# Substitutions in a minibinder against a *Phytophthora infestans* RXLR effector

The target is an RXLR effector family protein from *Phytophthora infestans*.

Target sequence: MGTSERVAILEFMLSTGLVPRTVVNDSLIVVITEKYLNADFVLALSKVADISPEIALEAFQKAVCVGRAEVVKVLLSRYSYPLSLKEEALKRAARTGRHGIVEEMCVGRLVSKRNK

Starting minibinder sequence: SEEEEEEEREVIRILRLLLESVRENAKSKEEKRELKKQLKEQLKKLDEKEHKFLRRLLLSAIDDLEAEIEEEEEE

All structures and all effects of sequence changes described here are computational predictions, not measurements.

## Step 1: E10I and N25W

Both substitutions lie in binder helix 1. Glu10 rests against target Glu34 and Tyr36, and Asn25 against target Leu18; they form hydrogen bonds to the backbones of Tyr36 and Leu18, respectively. The pair is expected to reduce affinity greatly, and the starting design remains the running best. The variant cannot be placed reliably on the target. Losing both hydrogen-bonding side chains may be responsible, but their effects cannot be separated.

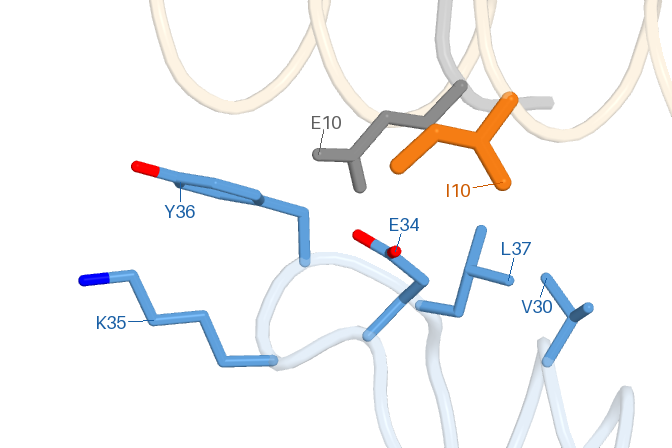
The E10I site, with the old side chain in gray, the new one in orange and target residues, including Glu34, Tyr36 and Leu37, in blue. Here and below, any dashes link polar atoms that lie close in one sampled model; some don't hold up in repeat predictions, and the text doesn't count them.

## Step 2: N25L and H51L

Leucine replaces both Asn25, the partner of target Leu18, and His51, a binder loop residue lying against target Gly2 and Glu5. The combination is predicted to be strongly deleterious and is discarded. No dependable binding arrangement emerges. One or both sites may need a polar group, which leucine lacks.

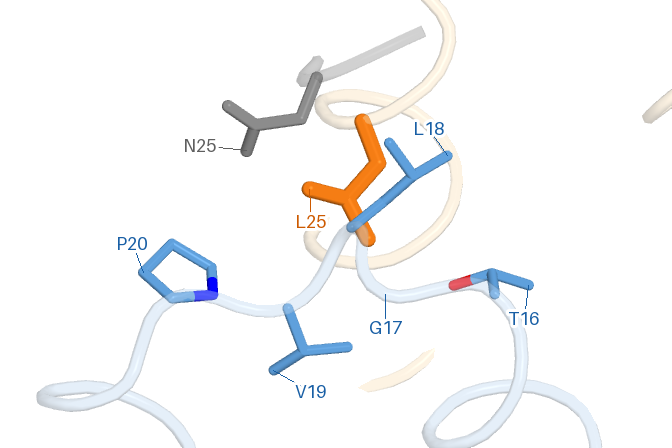
N25L, superimposed on the earlier design's pose, near target Leu18, Val19 and Pro20.

## Step 3: E3R and L18K

In helix 1, binder Glu3 only grazes target Tyr36, while binder Leu18 meets target Leu10. Making both positions basic is expected to cause a large loss of affinity, so neither substitution is kept. The modelled complex is too uncertain to assign contacts. Burying a lysine charge among hydrophobic residues is a plausible cost, although E3R may contribute.

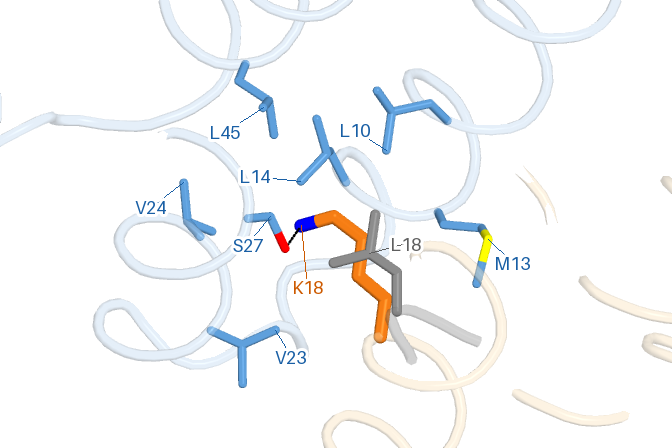
L18K amid target Leu10, Met13, Leu14 and Val23.

## Step 4: L35I and L39R

These helix 2 positions face target Phe12, which Leu39 contacts directly and Leu35 only marginally. The substitutions are predicted to be highly deleterious, leaving the running best unchanged. The binder's placement is again unresolved. Arginine is the more drastic change and probably covers the aromatic ring less well than leucine, but it is not tested alone.

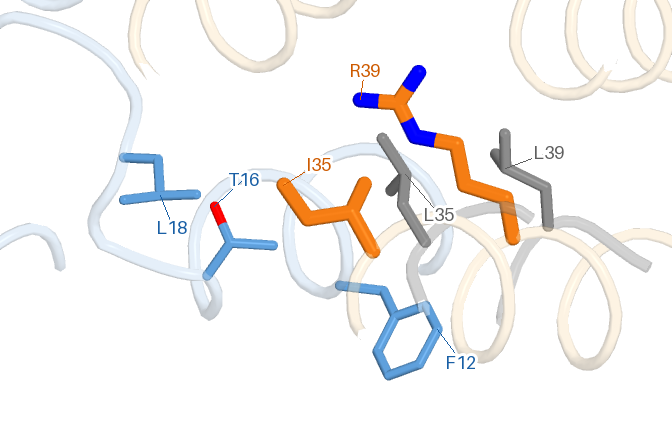
L35I and L39R beside target Phe12, Thr16 and Leu18.

## Step 5: L58F

Leu58, in binder helix 3, scarcely reaches target Ile9. Its replacement by phenylalanine is predicted to be neutral and is not adopted. The ring contacts target Ile9 and Met13, while binder Leu46 shifts from target Glu5 to Ile9. Extra hydrophobic coverage here seems to add little, or is offset by the neighbouring adjustments.

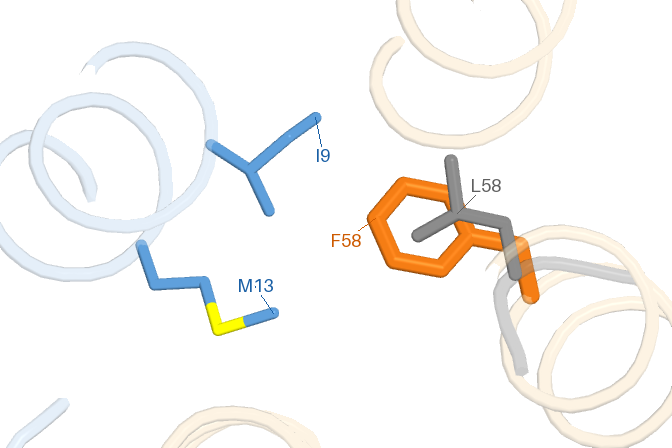
L58F with target Ile9 and Met13.

## Step 6: E6M and E7R

Glu6 and Glu7 of helix 1 both touch target Tyr36, and Glu7 forms a salt bridge with target Arg6. Affinity is expected to stay about the same, and the pair is set aside. Both new side chains still reach Tyr36; the salt bridge disappears, and binder Ile14 gains contact with target Phe41. The bridge may be dispensable, unless the other changes compensate for it.

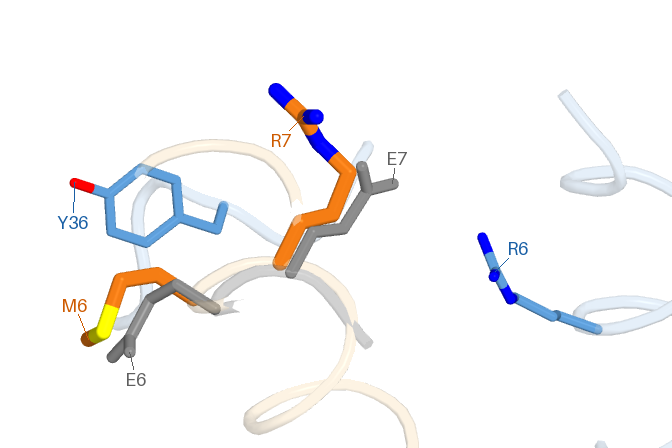
E6M and E7R next to target Arg6 and Tyr36.

## Step 7: E6M and S21Y

The replacement of Glu6, beside target Tyr36, is now paired with one further along helix 1, where Ser21 lightly brushes target Leu18, Val19, Pro20 and Val23. This variant is expected to enhance affinity and becomes the running best. Met6 retains the Tyr36 contact, and Tyr21 lies against target Pro20 and Val23. A ring covering this nonpolar patch is an attractive explanation, though S21Y is never isolated.

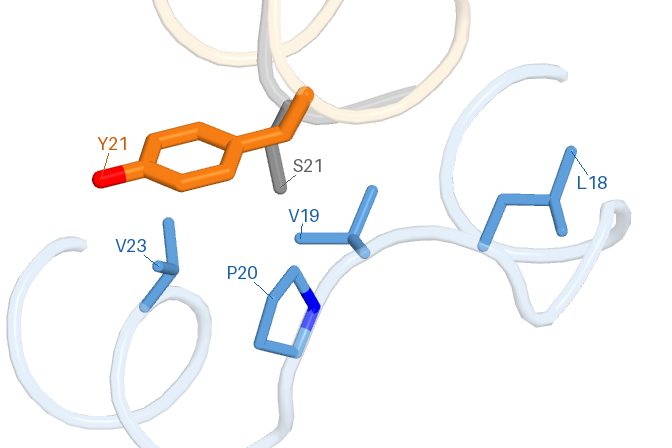
S21Y facing target Leu18, Val19, Pro20 and Val23.

## Step 8: E10A

In the running best, binder Glu10 touches target Leu37 and Glu34, bringing two negative charges together. Alanine is predicted to be beneficial and is carried forward. It preserves both contacts, although binder Leu46 loses touch with target Glu5. The gain most likely comes from relieving charge repulsion with a small residue that also suits a helix.

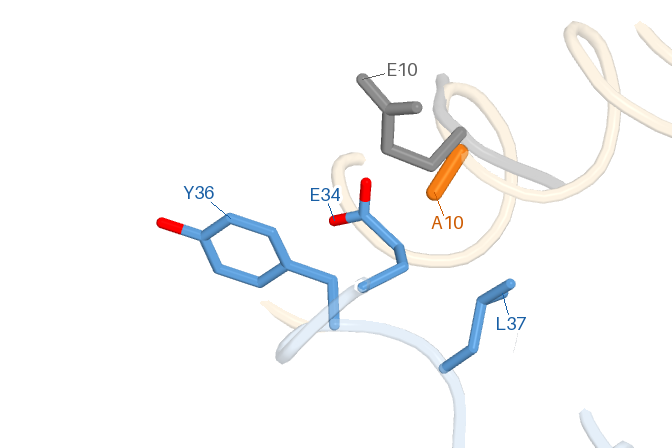
E10A with target Glu34, Tyr36 and Leu37.

## Step 9: E50I and L54D

Binder loop residue Glu50 sits near the like-charged target Glu5 and hydrogen-bonds through its backbone to target Arg6. Leu54, in helix 3, leans on target Arg6 and Ile9. A sharp reduction in affinity is expected, and the variant is dropped. Ile50 makes no stable contact, while Asp54 gives up Ile9 and forms a salt bridge with Arg6, which exchanges binder Glu7 for Glu8. The new charge pairs apparently cannot make up for the lost hydrophobic contact and hydrogen bonding.

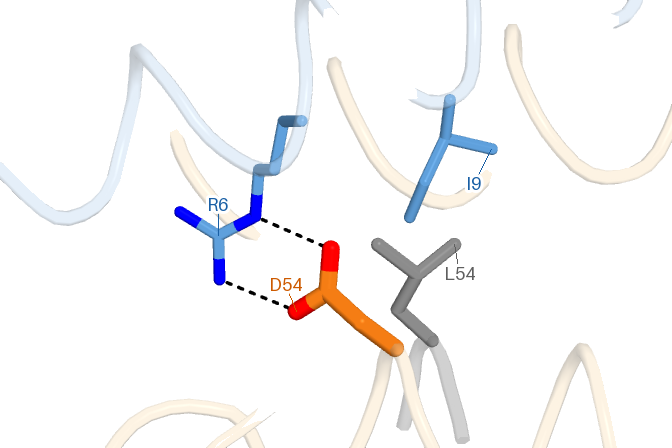
L54D beside target Arg6 and Ile9.

## Step 10: L18F and Q38K

Binder Leu18 now contacts target Val19, and Gln38 of helix 2 contacts target Phe12. Together, the substitutions are predicted to be neutral, so the running best stands. Phe18 reaches target Leu10, Met13, Leu14, Val19, Val23 and Ser27, and Lys38 stays on Phe12. The site appears to accommodate a larger hydrophobic residue, but the contacts do not explain the lack of benefit.

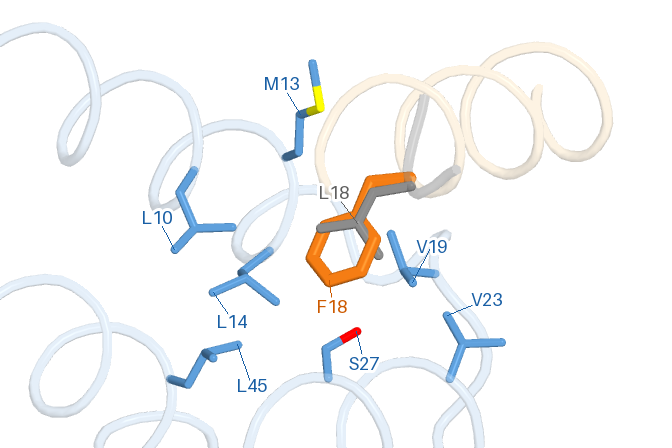
L18F among target Leu10, Met13, Leu14, Val19, Val23 and Ser27.

## Step 11: N25M

Binder Asn25, which touches target Leu18 and bonds to its backbone, is here replaced alone. Methionine is expected to reduce affinity and is not retained. It keeps the contact but loses the hydrogen bond, and binder Leu15 parts from target Met13. The amide's bond therefore seems valuable, consistent with steps 1 and 2.

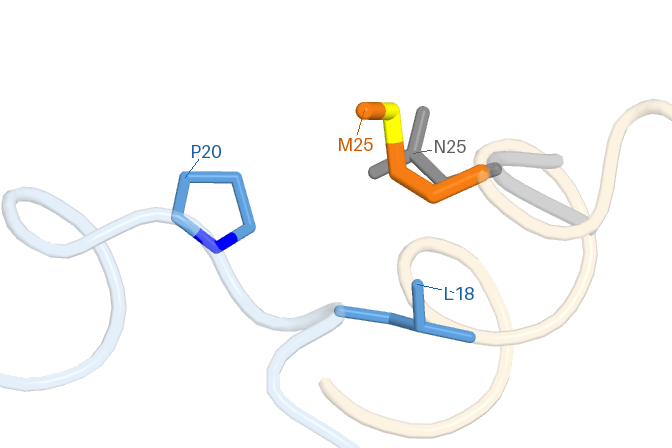
N25M near target Leu18 and Pro20.

## Step 12: I14T

Ile14, midway along helix 1, rests on target Val30. The change to threonine is predicted to be deleterious and is rejected. Thr14 only skims target Val31 and Leu37, and binder Glu7 loses its contacts with target Thr3 and Phe41. A smaller, more polar side chain probably fits this hydrophobic surface less well.

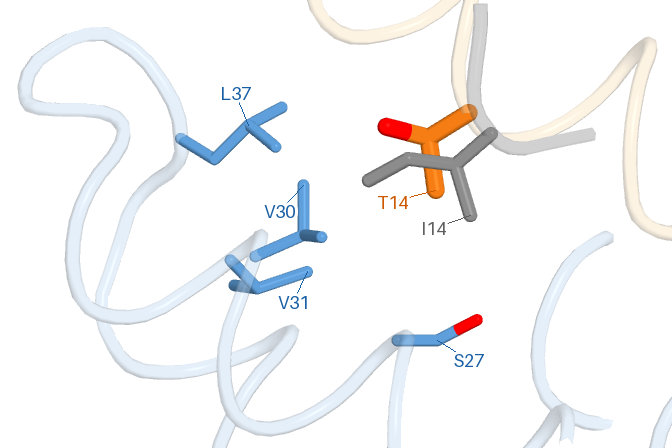
I14T with target Ser27, Val30, Val31 and Leu37.

## Step 13: L19M and Q42W

Leu19 in helix 1 meets target Met13, while Gln42 in helix 2 lies across target Ile9 and Phe12. Lower affinity is expected, and neither substitution is kept. Both new residues preserve these contacts, and Trp42 adds target Ala8, but binder Glu7 again leaves target Thr3 and Phe41. The bulky indole may shift the binder, although the contacts offer no clear cause.

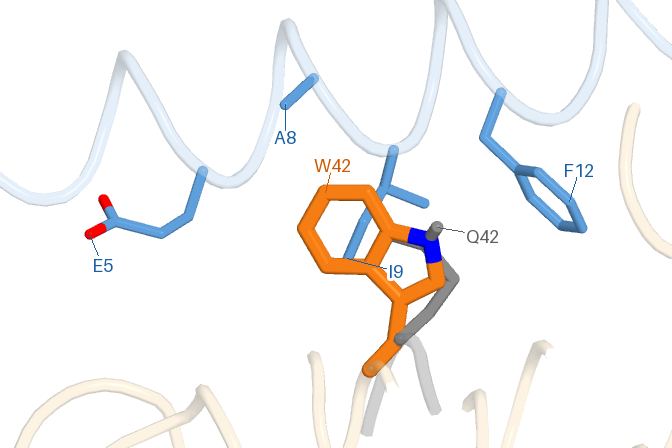
Q42W alongside target Glu5, Ala8, Ile9 and Phe12.

## Step 14: L35V and H51E

Binder Leu35 lies at the fringe of target Phe12. In the loop, His51 touches target Gly2, Glu5 and Arg6, hydrogen-bonding to the latter two. The pair is predicted to be beneficial and gives the new running best. Val35 remains peripheral, whereas Glu51 forms a salt bridge with Arg6. Binder Val22 and Leu46 also regain target Met13 and Glu5, respectively. The charge pair is a likely contributor, but L35V cannot be excluded. Binder Glu7 loses target Thr3 and Phe41 here too, so that loss alone is unlikely to explain steps 12 and 13.

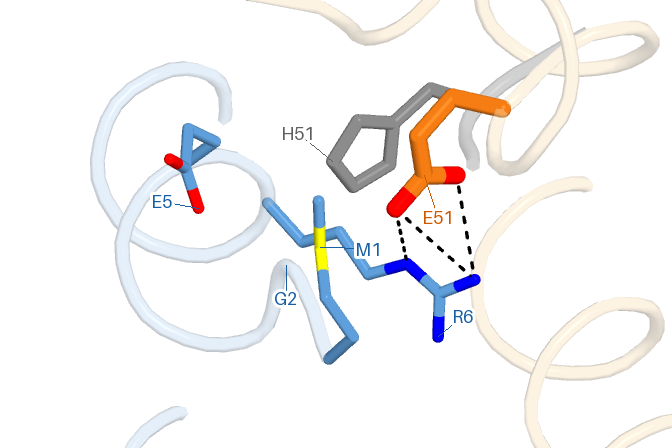
H51E near target Met1, Gly2, Glu5 and Arg6.

## Step 15: A10E and E51N

Binder Ala10 contacts target Glu34 and Leu37, and binder Glu51 pairs with target Arg6. Replacing both is expected to reduce affinity, so the running best is retained. Glu10 restores a negative charge beside Glu34, Asn51 offers Arg6 only a hydrogen bond, and binder Val11 loses Leu37. Poorer electrostatics at both sites would agree with steps 8 and 14.

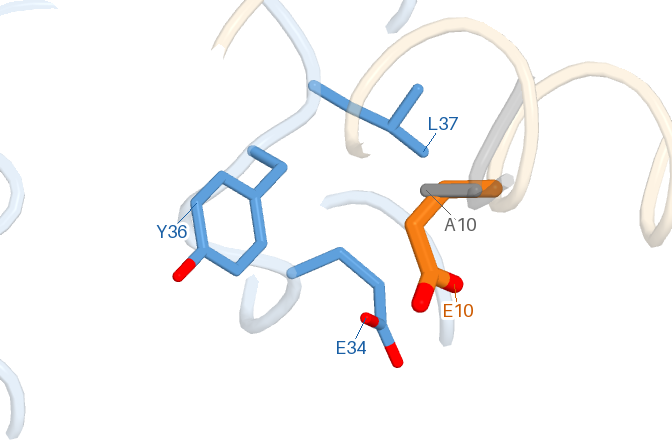
A10E beside target Glu34, Tyr36 and Leu37.

## Step 16: V22A

Val22, late in helix 1, sits against target Met13 and Leu18. Trimming it to alanine is predicted to be strongly deleterious, and valine stays. Ala22 still touches target Leu18, but both it and binder Leu15 lose Met13. The methyl group probably leaves this hydrophobic patch poorly covered.

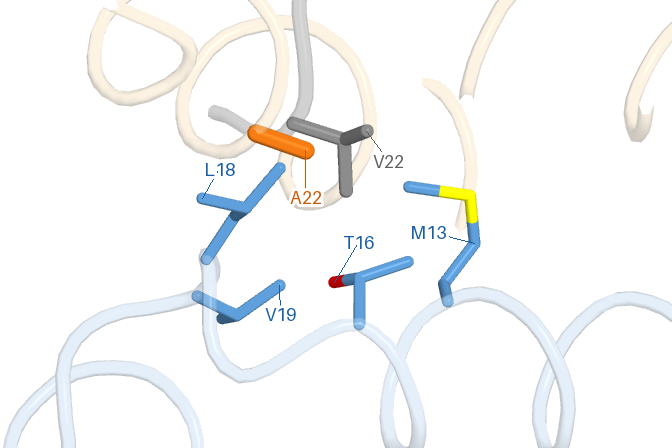
V22A with target Met13, Thr16, Leu18 and Val19.

## Step 17: Y21H

Binder Tyr21 covers target Pro20 and Val23. With histidine in its place, affinity is expected to be essentially unchanged, and tyrosine is kept. His21 makes the same contacts, suggesting that a flat ring suffices and that the tyrosine hydroxyl is unnecessary.

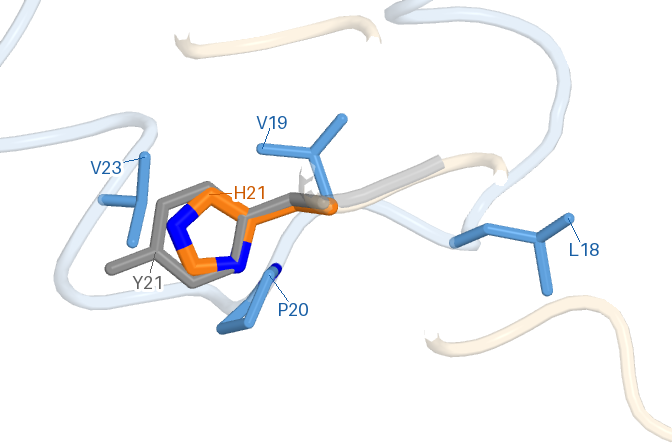
Y21H facing target Leu18, Val19, Pro20 and Val23.

## Step 18: V22T

Threonine now replaces binder Val22, the neighbour of target Met13 and Leu18. This substitution is predicted to be neutral and is not carried forward. Like alanine, Thr22 keeps only target Leu18, so direct contact with Met13 cannot be essential. Here, however, binder Leu15 stays on Met13 and binder Leu18 joins it. Threonine's valine-like branching may preserve the surrounding packing in a way alanine cannot.

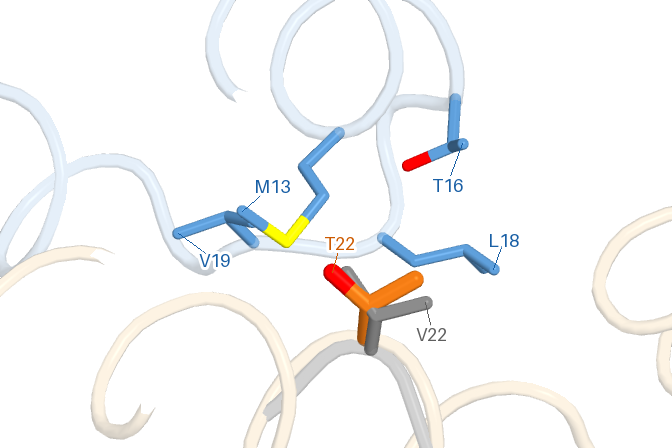
V22T near target Met13, Thr16, Leu18 and Val19.

## Step 19: A10P and L46A

Binder Ala10 adjoins target Glu34 and Leu37, and loop residue Leu46 rests on target Glu5 and Ile9. The pair is expected to reduce affinity severely and is discarded. Pro10 keeps only Glu34, while Ala46 loses Ile9 and hardly reaches Glu5. Binder Glu7 also loses its bridge to target Arg6, and binder Glu51 approaches the like-charged Glu5. Helix distortion by proline, the loss of leucine's bulk, or both could be responsible.

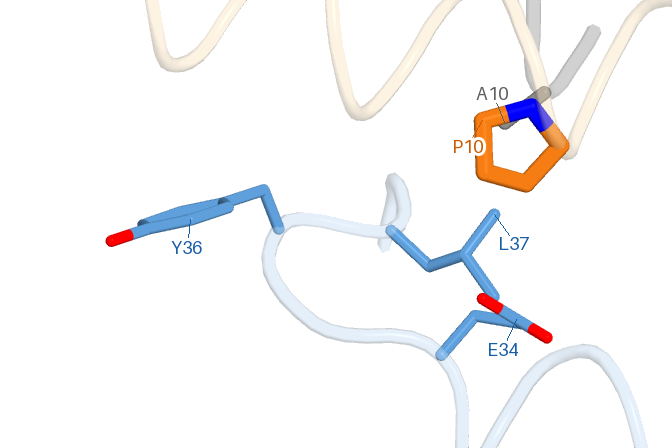
A10P with target Glu34, Tyr36 and Leu37.

## The final design: E6M, E10A, S21Y, L35V and H51E

The overall best design is that of step 14, which incorporates the substitutions from steps 7 and 8. Its interface is modelled with confidence, and its affinity is expected to be greatly enhanced over the start.

Final sequence: SEEEEMEERAVIRILRLLLEYVRENAKSKEEKREVKKQLKEQLKKLDEKEEKFLRRLLLSAIDDLEAEIEEEEEE

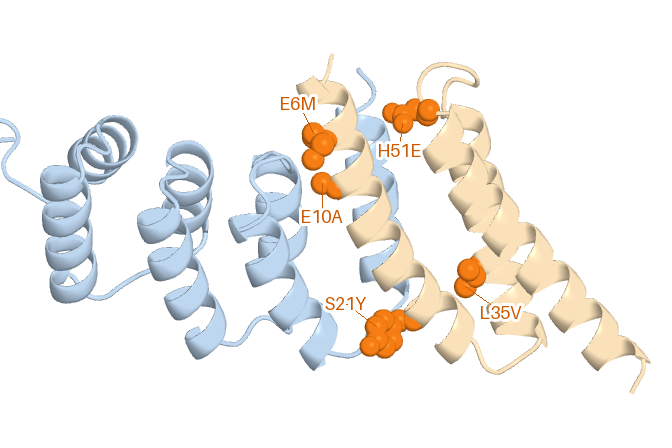
The final complex, with the target in pale blue, the binder in pale orange and the side chains that differ from the start as orange spheres.

## What the target asks of a binder

The predictions favor a hydrophobic centre. Binder Val11 meets target Leu37 and Phe41; Leu15, Leu19 and Val22 surround target Met13; Leu46 and Leu54 cover target Ile9; and Leu39 lies on target Phe12. Binder position 14 prefers isoleucine to threonine, whereas position 22 accepts either branched valine or threonine. At position 21, tyrosine and histidine serve about equally against target Pro20 and Val23.

Around this centre, the favored designs match the target's polar groups, with Asn25 bonding to the backbone of target Leu18, a small uncharged Ala10 and a basic Arg13 beside target Glu34, and an acidic Glu51 beside target Arg6.

Single substitutions argue against glutamate at binder position 10, threonine at 14, alanine at 22 and loss of the amide at 25. Paired substitutions caution, less conclusively, against charges at 18, 39 or 54, proline at 10, tryptophan at 42 and truncation at 46. Larger rings at 18 or 58 add contacts without a predicted gain in the variants tried, so matching the local chemistry appears to matter more than enlarging the interface.